Interface edits in a minibinder against a DUF3783 domain-containing protein

The target is a DUF3783 domain-containing protein from Eubacteriales.

Target sequence: MKPTILLFNFTDKTRYNSVIKAILPLKIKIKKVDREDYLQPIGYLAGKKDIDPAVEKYEGPELADEMLLISDLTDMKLNQLLLSLKKSSVRIKLKAVLTQNNEKWNPIQLYEELIKEHEALNK

Starting binder sequence: NLPTPEEAIERGKTESPENYLVAVERMIELAKKRGKDSLAEYLESLLKTLSENDLEDPAFAEDLDKLLRKVLAEIES

The predicted pose of the binder on its target:
Amino acid sequence: MKPTILLFNFTDKTRYNSVIKAILPLKIKIKKVDREDYLQPIGYLAGKKDIDPAVEKYEGPELADEMLLISDLTDMKLNQLLLSLKKSSVRIKLKAVLTQNNEKWNPIQLYEELIKEHEALNK
Amino acid sequence: NLPTPEEAIERGKTESPENYLVAVERMIELAKKRGKDSLAEYLESLLKTLSENDLEDPAFAEDLDKLLRKVLAEIES
């Protein structure tokens, strides 16, 4: 697996450019995920070869928030990423790390879980 | 005459940032020739990302220049 950052709901060019500028110095692969792929397992989107793609294309609405998925970063690279986003004032509410527990979820399921967690923390 | 990676990077700095795209293309070729497949794959992803970005932003261009010089050194090491 190669270190990868997956971006969801970054069709706004200004926001996309801001994130790219913050991450560029870290030399990490970046993948902007198209909405039609929001039924794909996130492990498949991240390049895991043992996870089969879904056939159905997503036709629903875009996510209501930006979302970032972190795949296969060392602790050092993860810390560098978070620091770089902070230094650049790039605030992305929903961030997750790809794990064995979530790799078969699709972006919609991941989004719903992250929103639930976020709201529980802010109650 | 196609520029060397070094020449294309310099033109990106001194002439026009679009030359950084040329530099990445030449670096992909060099990385593949040197058997640096992971660097070539990264550069292919970078090229796609750059086509979607504003290369005229001076801060972005400065970071890109530094990145490309660093990666070129890795290809050649």

All structures and outcomes are computed rather than measured, with each effect inferred by comparing predicted interfaces.

T49F, in binder helix 3, is expected to reduce affinity sharply relative to the starting design, which serves as the reference until a mutant outperforms it. T49 rests against target I20, whereas the mutant has no reliably predicted binding mode. A phenyl ring may be too bulky for the space that threonine occupies.

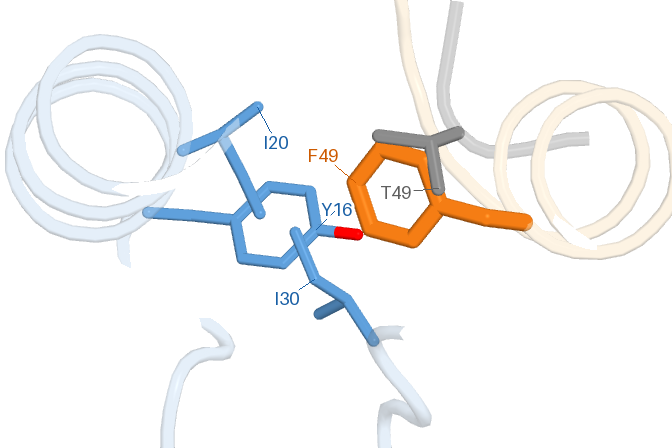
T49F beside target Y16, I20 and I30, with the old side chain in gray, the new one in orange and target residues in blue. Throughout, dashed lines are the polar contacts of just the one model drawn; the description keeps to bonds found in a majority of the models.

E52I+D63Y underperforms by a wide margin in silico. In the reference, E52 in helix 3 packs against and hydrogen-bonds to target Y16, while D63 in helix 4 only grazes target K21, L24 and P25. The mutant cannot be placed with confidence. Isoleucine's inability to make the side-chain hydrogen bond is a possible cause, but the edits are not separated.

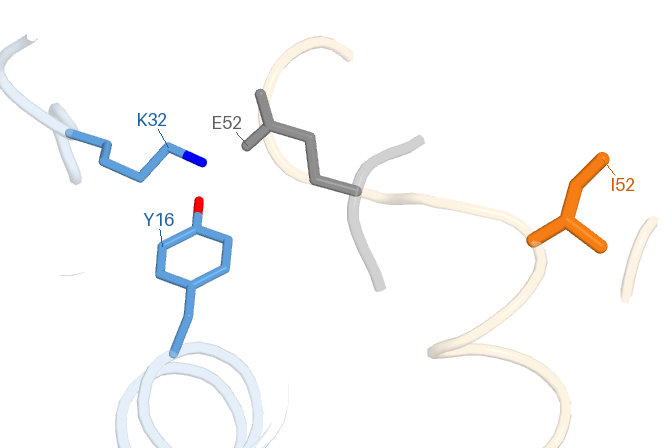
E52I near target Y16 and K32, with the mutant laid onto the reference pose.

E41Q+E74D is expected to reduce affinity. E41 in helix 3 lies against target K2, and E74 in helix 4 forms a salt bridge with target K27. The mutant's placement is uncertain. Removing the charge near one lysine, shortening the reach toward the other, or both could account for the loss.

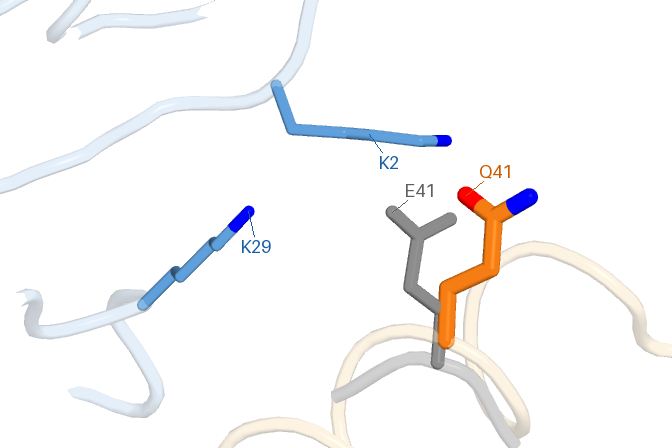
E41Q with target K2 and K29.

E74P falls far below the reference in silico. Proline removes the carboxylate that pairs with target K27, and no dependable complex emerges. Because proline lacks a backbone amide hydrogen, it may also disturb helix 4.

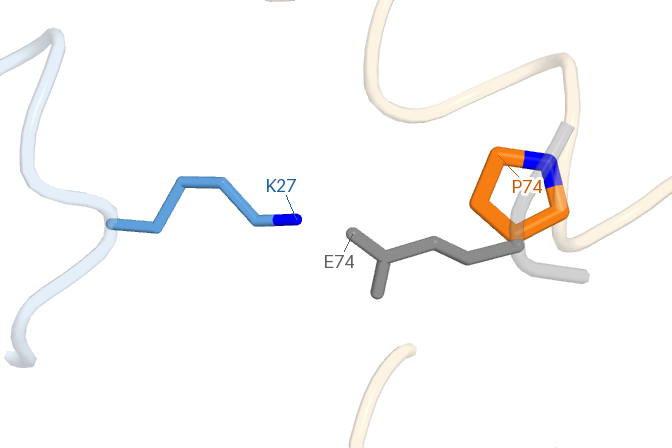
E74P beside target K27.

E74T is expected to reduce affinity greatly, and its binding mode is also unresolved. Threonine retains the amide hydrogen but is short and neutral, so the missing salt bridge to target K27 is a plausible cause shared with proline.

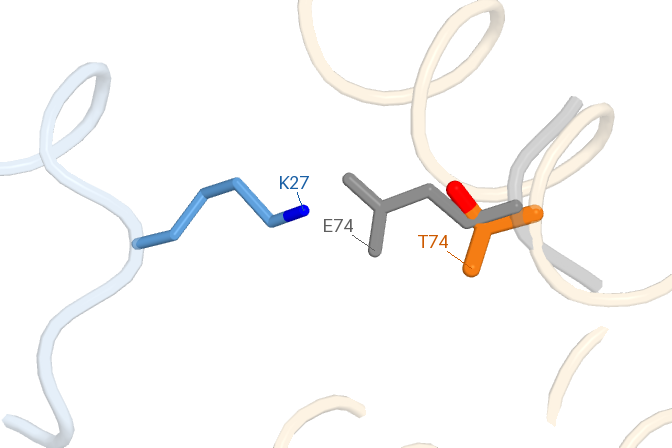
E74T beside target K27.

E41L+L67I strongly underperforms in silico. Leucine replaces the acid next to target K2, and a β-branched isoleucine replaces the helix 4 leucine that lies against target L24 and K27. With no trustworthy arrangement of the chains, the effects of lost charge and altered shape cannot be told apart.

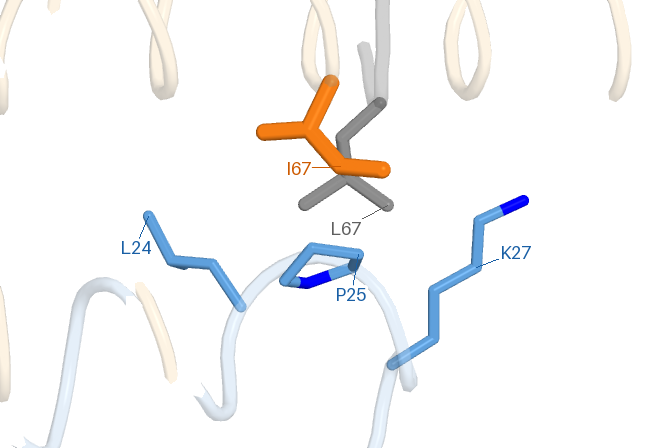
L67I with target L24, P25 and K27.

For E41M, a large reduction in affinity is expected. Methionine is long and flexible enough to lie along target K2, as glutamate does, yet the predicted complex is unreliable. This single edit suggests that the position needs negative charge more than nonpolar contact.

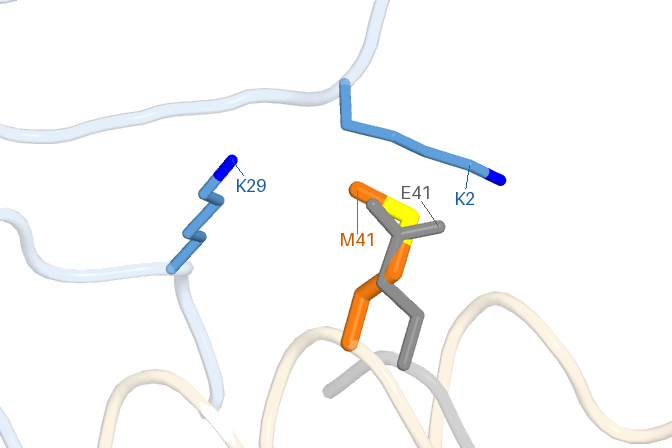
E41M with target K2 and K29.

N53A, in the binder loop between helices 3 and 4, is expected to enhance affinity and becomes the reference. N53 touches target I20, whereas A53 settles against target Y16. Elsewhere, binder E52 gains contact with target K32, binder D54 makes a backbone hydrogen bond to target N17, and binder D63 forms a salt bridge with target K21. The smaller side chain appears to let the loop and its neighbors sit closer to the target helix.

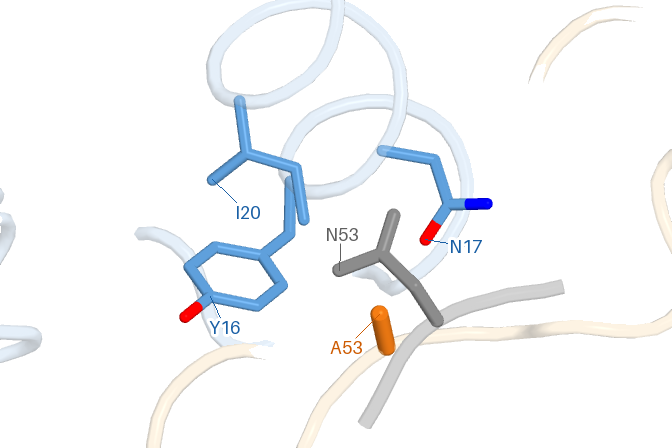
N53A among target Y16, N17 and I20.

Against this new reference, E52R underperforms heavily in silico. E52 hydrogen-bonds to target Y16 and packs against both that tyrosine and target K32. The mutant has no credible placement, perhaps because arginine brings a longer, positively charged side chain next to the lysine and cannot accept a hydrogen bond as glutamate can.

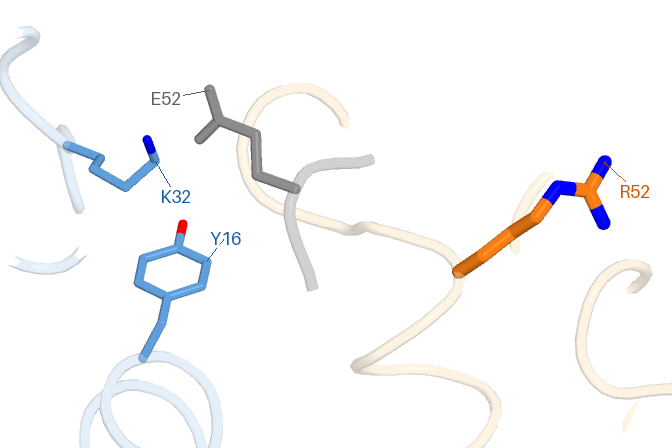
E52R near target Y16 and K32, with the mutant superimposed on the reference pose.

E74W is expected to reduce affinity substantially. The tryptophan still lies against target K27, but the salt bridge is gone, and binder L67 loses its own contact with that lysine. As with proline and threonine, a neutral residue seems a poor substitute for the acid.

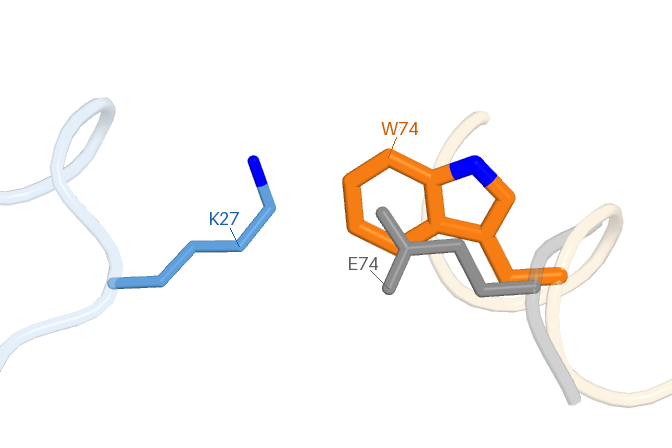
E74W beside target K27.

L67H far outperforms the reference in silico and is carried forward with N53A. Histidine contacts target L24 and K27 just as leucine does, so the local contacts do not explain the gain. Farther away, binder D54 now meets target K13 and binder D57 hydrogen-bonds to target N17, although binder E52 comes near the like-charged target D34. These changes may reflect a better overall seating of the binder.

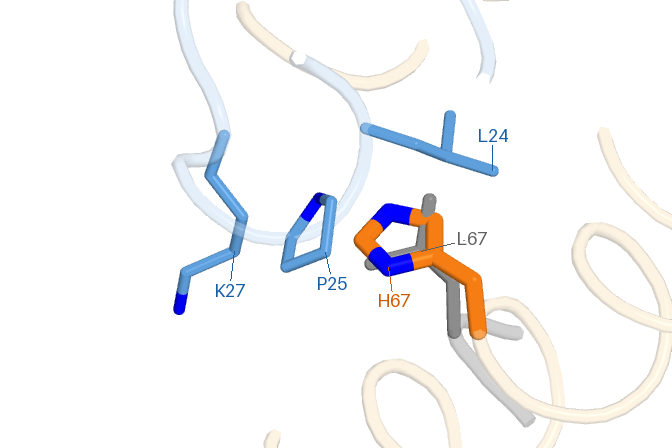
L67H with target L24, P25 and K27.

S38D, in helix 3, leaves predicted affinity about the same and is not kept. Serine hardly reaches target K2, while aspartate forms a salt bridge with it. Binder E41 already pairs with that lysine in the reference, which may leave little for another acid to add.

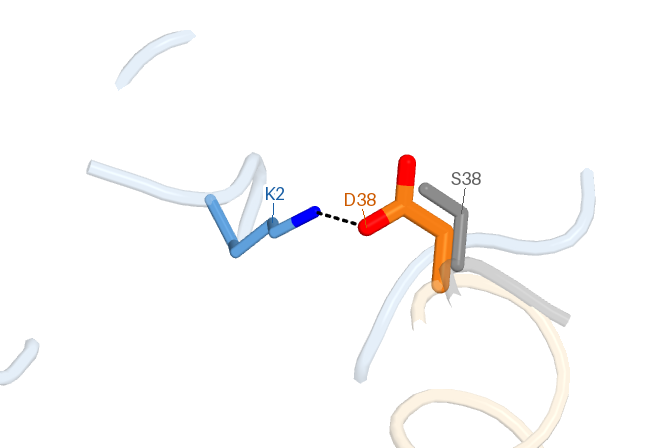
S38D beside target K2.

E41D performs on a par with the reference in silico, and E41 is retained. The shorter acid preserves the salt bridge to target K2. Together with the losses for methionine and for the double mutants carrying glutamine or leucine, this suggests that charge matters more here than length.

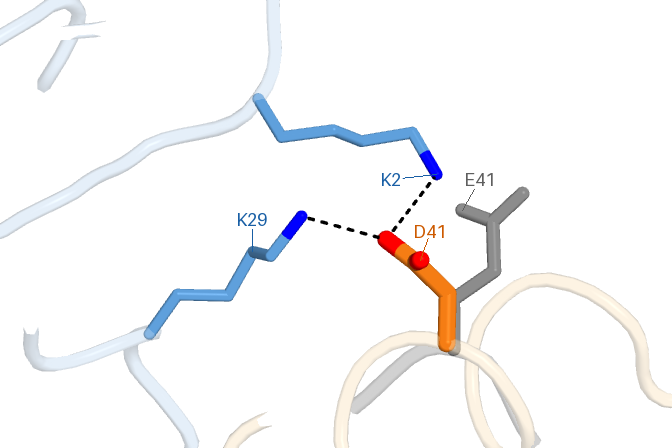
E41D with target K2 and K29.

A53I is expected to reduce affinity steeply. Isoleucine keeps the contact with target Y16 and also reaches target N17. Binder S38 gains a hydrogen bond to target K2, binder S45 gains one to the backbone of target I30, and binder L39 meets target K27. However, binder T49 loses its backbone hydrogen bond to target Y16 and its hydrogen bond to the backbone of target I30, and binder E52 no longer packs against Y16. The larger residue probably shifts helix 3, consistent with alanine also outperforming asparagine here.

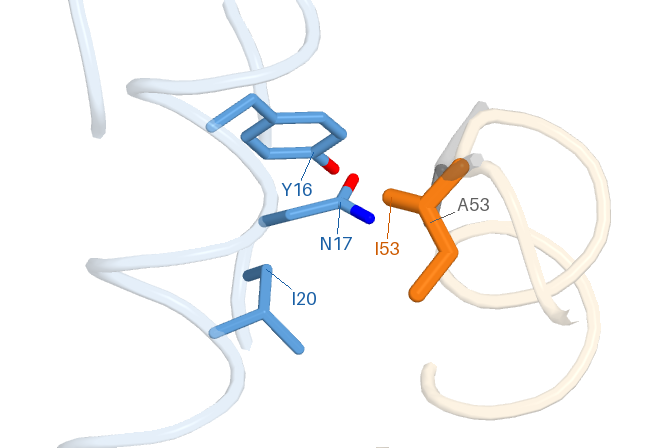
A53I among target Y16, N17 and I20.

With H67W, expected affinity is essentially unchanged, so histidine stays. Tryptophan maintains contact with target L24 and K27 and extends to target P25 without evident benefit. Both rings fare better than leucine, which suggests that a flat aromatic side chain with a polar nitrogen suits this patch.

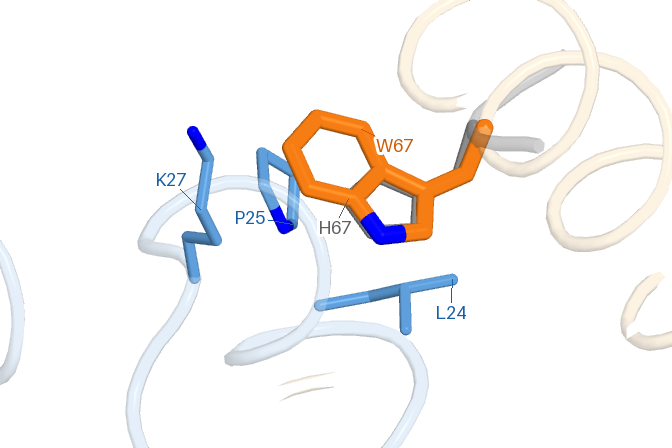
H67W with target L24, P25 and K27.

Y42Q+D57Y severely underperforms in silico. In the reference, Y42 in helix 3 lies against target K27 and I28, and D57 in the loop hydrogen-bonds to target N17. The mutant's contacts cannot be assigned reliably. Either the loss of the ring at 42 or the replacement of a small acid by a large ring at 57 could be responsible.

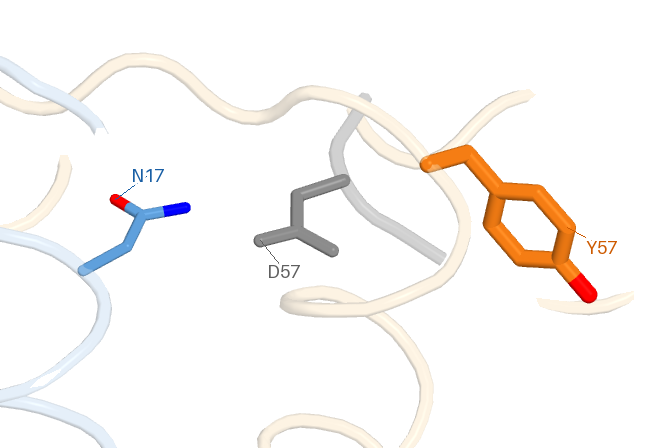
D57Y near target N17, with the mutant laid onto the reference pose.

D63A+L64V, both in helix 4, is expected to enhance affinity, and the pair joins the reference. A63 remains against target K21 but gives up the salt bridge, while V64, like leucine, only brushes target L24. Binder E52 is no longer close to target D34. Relief of that repulsion may contribute, but the contacts at the edited positions offer no clear explanation, and neither edit can be credited alone.

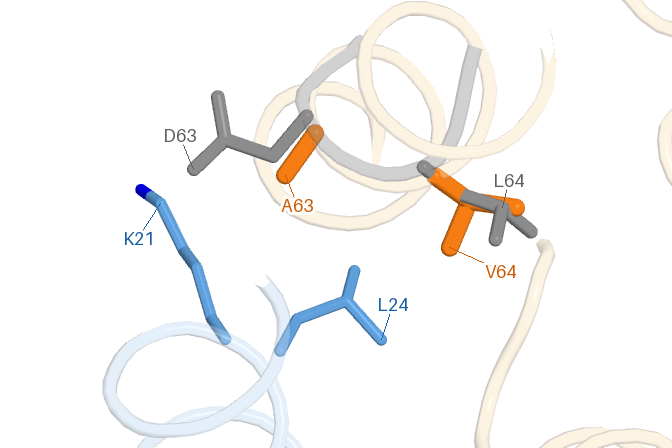
D63A+L64V with target K21 and L24.

D54E+F60Y underperforms greatly in silico and is not adopted. E54 in the loop preserves the contact with target K13 and the backbone hydrogen bond to target N17. Y60 in helix 4 covers target N17, I20 and K21, as phenylalanine does. Binder D57, however, loses its hydrogen bond to N17. The longer acid or the added hydroxyl may disturb that region, although so small a change in contacts only partly explains so large a loss.

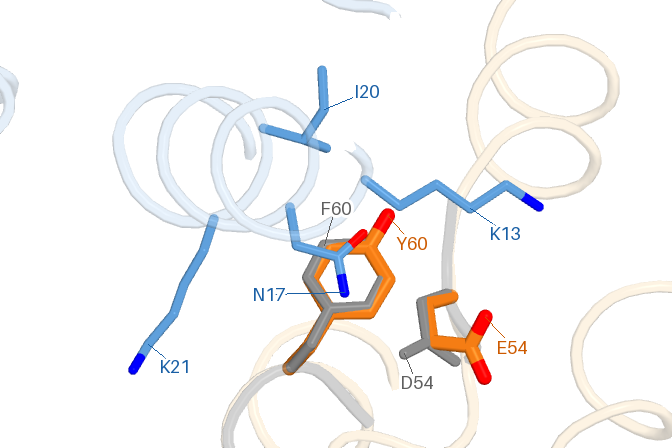
D54E+F60Y with target K13, N17, I20 and K21.

The best design in the series is N53A+D63A+L64V+H at position 67 (L67H). It far outperforms the starting design in silico, and its interface is predicted with confidence.

Final binder sequence: NLPTPEEAIERGKTESPENYLVAVERMIELAKKRGKDSLAEYLESLLKTLSEADLEDPAFAEAVDKHLRKVLAEIES

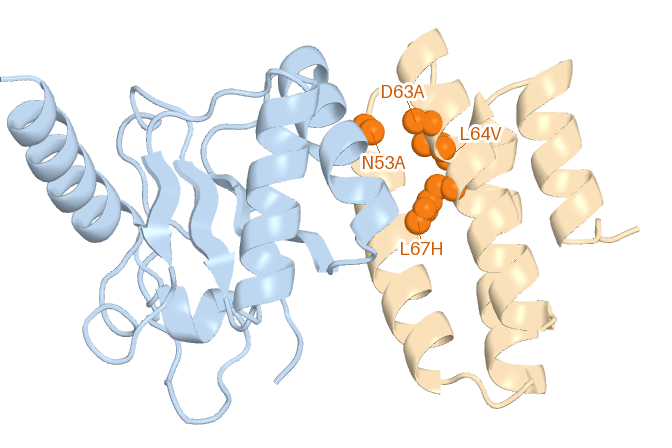
The final complex, with the target in pale blue, the binder in pale orange and side chains that differ from the start as orange spheres.

The predictions favor a binder that meets this lysine-rich surface with well-placed acids: glutamate or aspartate at binder position 41 for target K2, glutamate at 74 for target K27, and glutamate at 52 for target Y16 and K32. Between them, they favor compact residues, with threonine at 49 packing against target I20 and hydrogen-bonding to target Y16 and I30, and alanine at 53 against Y16. Histidine or tryptophan suits binder position 67, over target L24 and K27. Binder Y42 and F60 supply further aromatic packing, and binder D54 and D57 hydrogen-bond to target N17, though these positions are tested only in pairs. Alanine at 63 and valine at 64 are likewise supported only together.

The predictions disfavor bulky residues at binder positions 49 and 53, neutral residues at 41 and 74, and arginine at 52. Additional salt bridges are not automatically useful: one from position 38 brings no predicted gain, and the best design does without the one from position 63.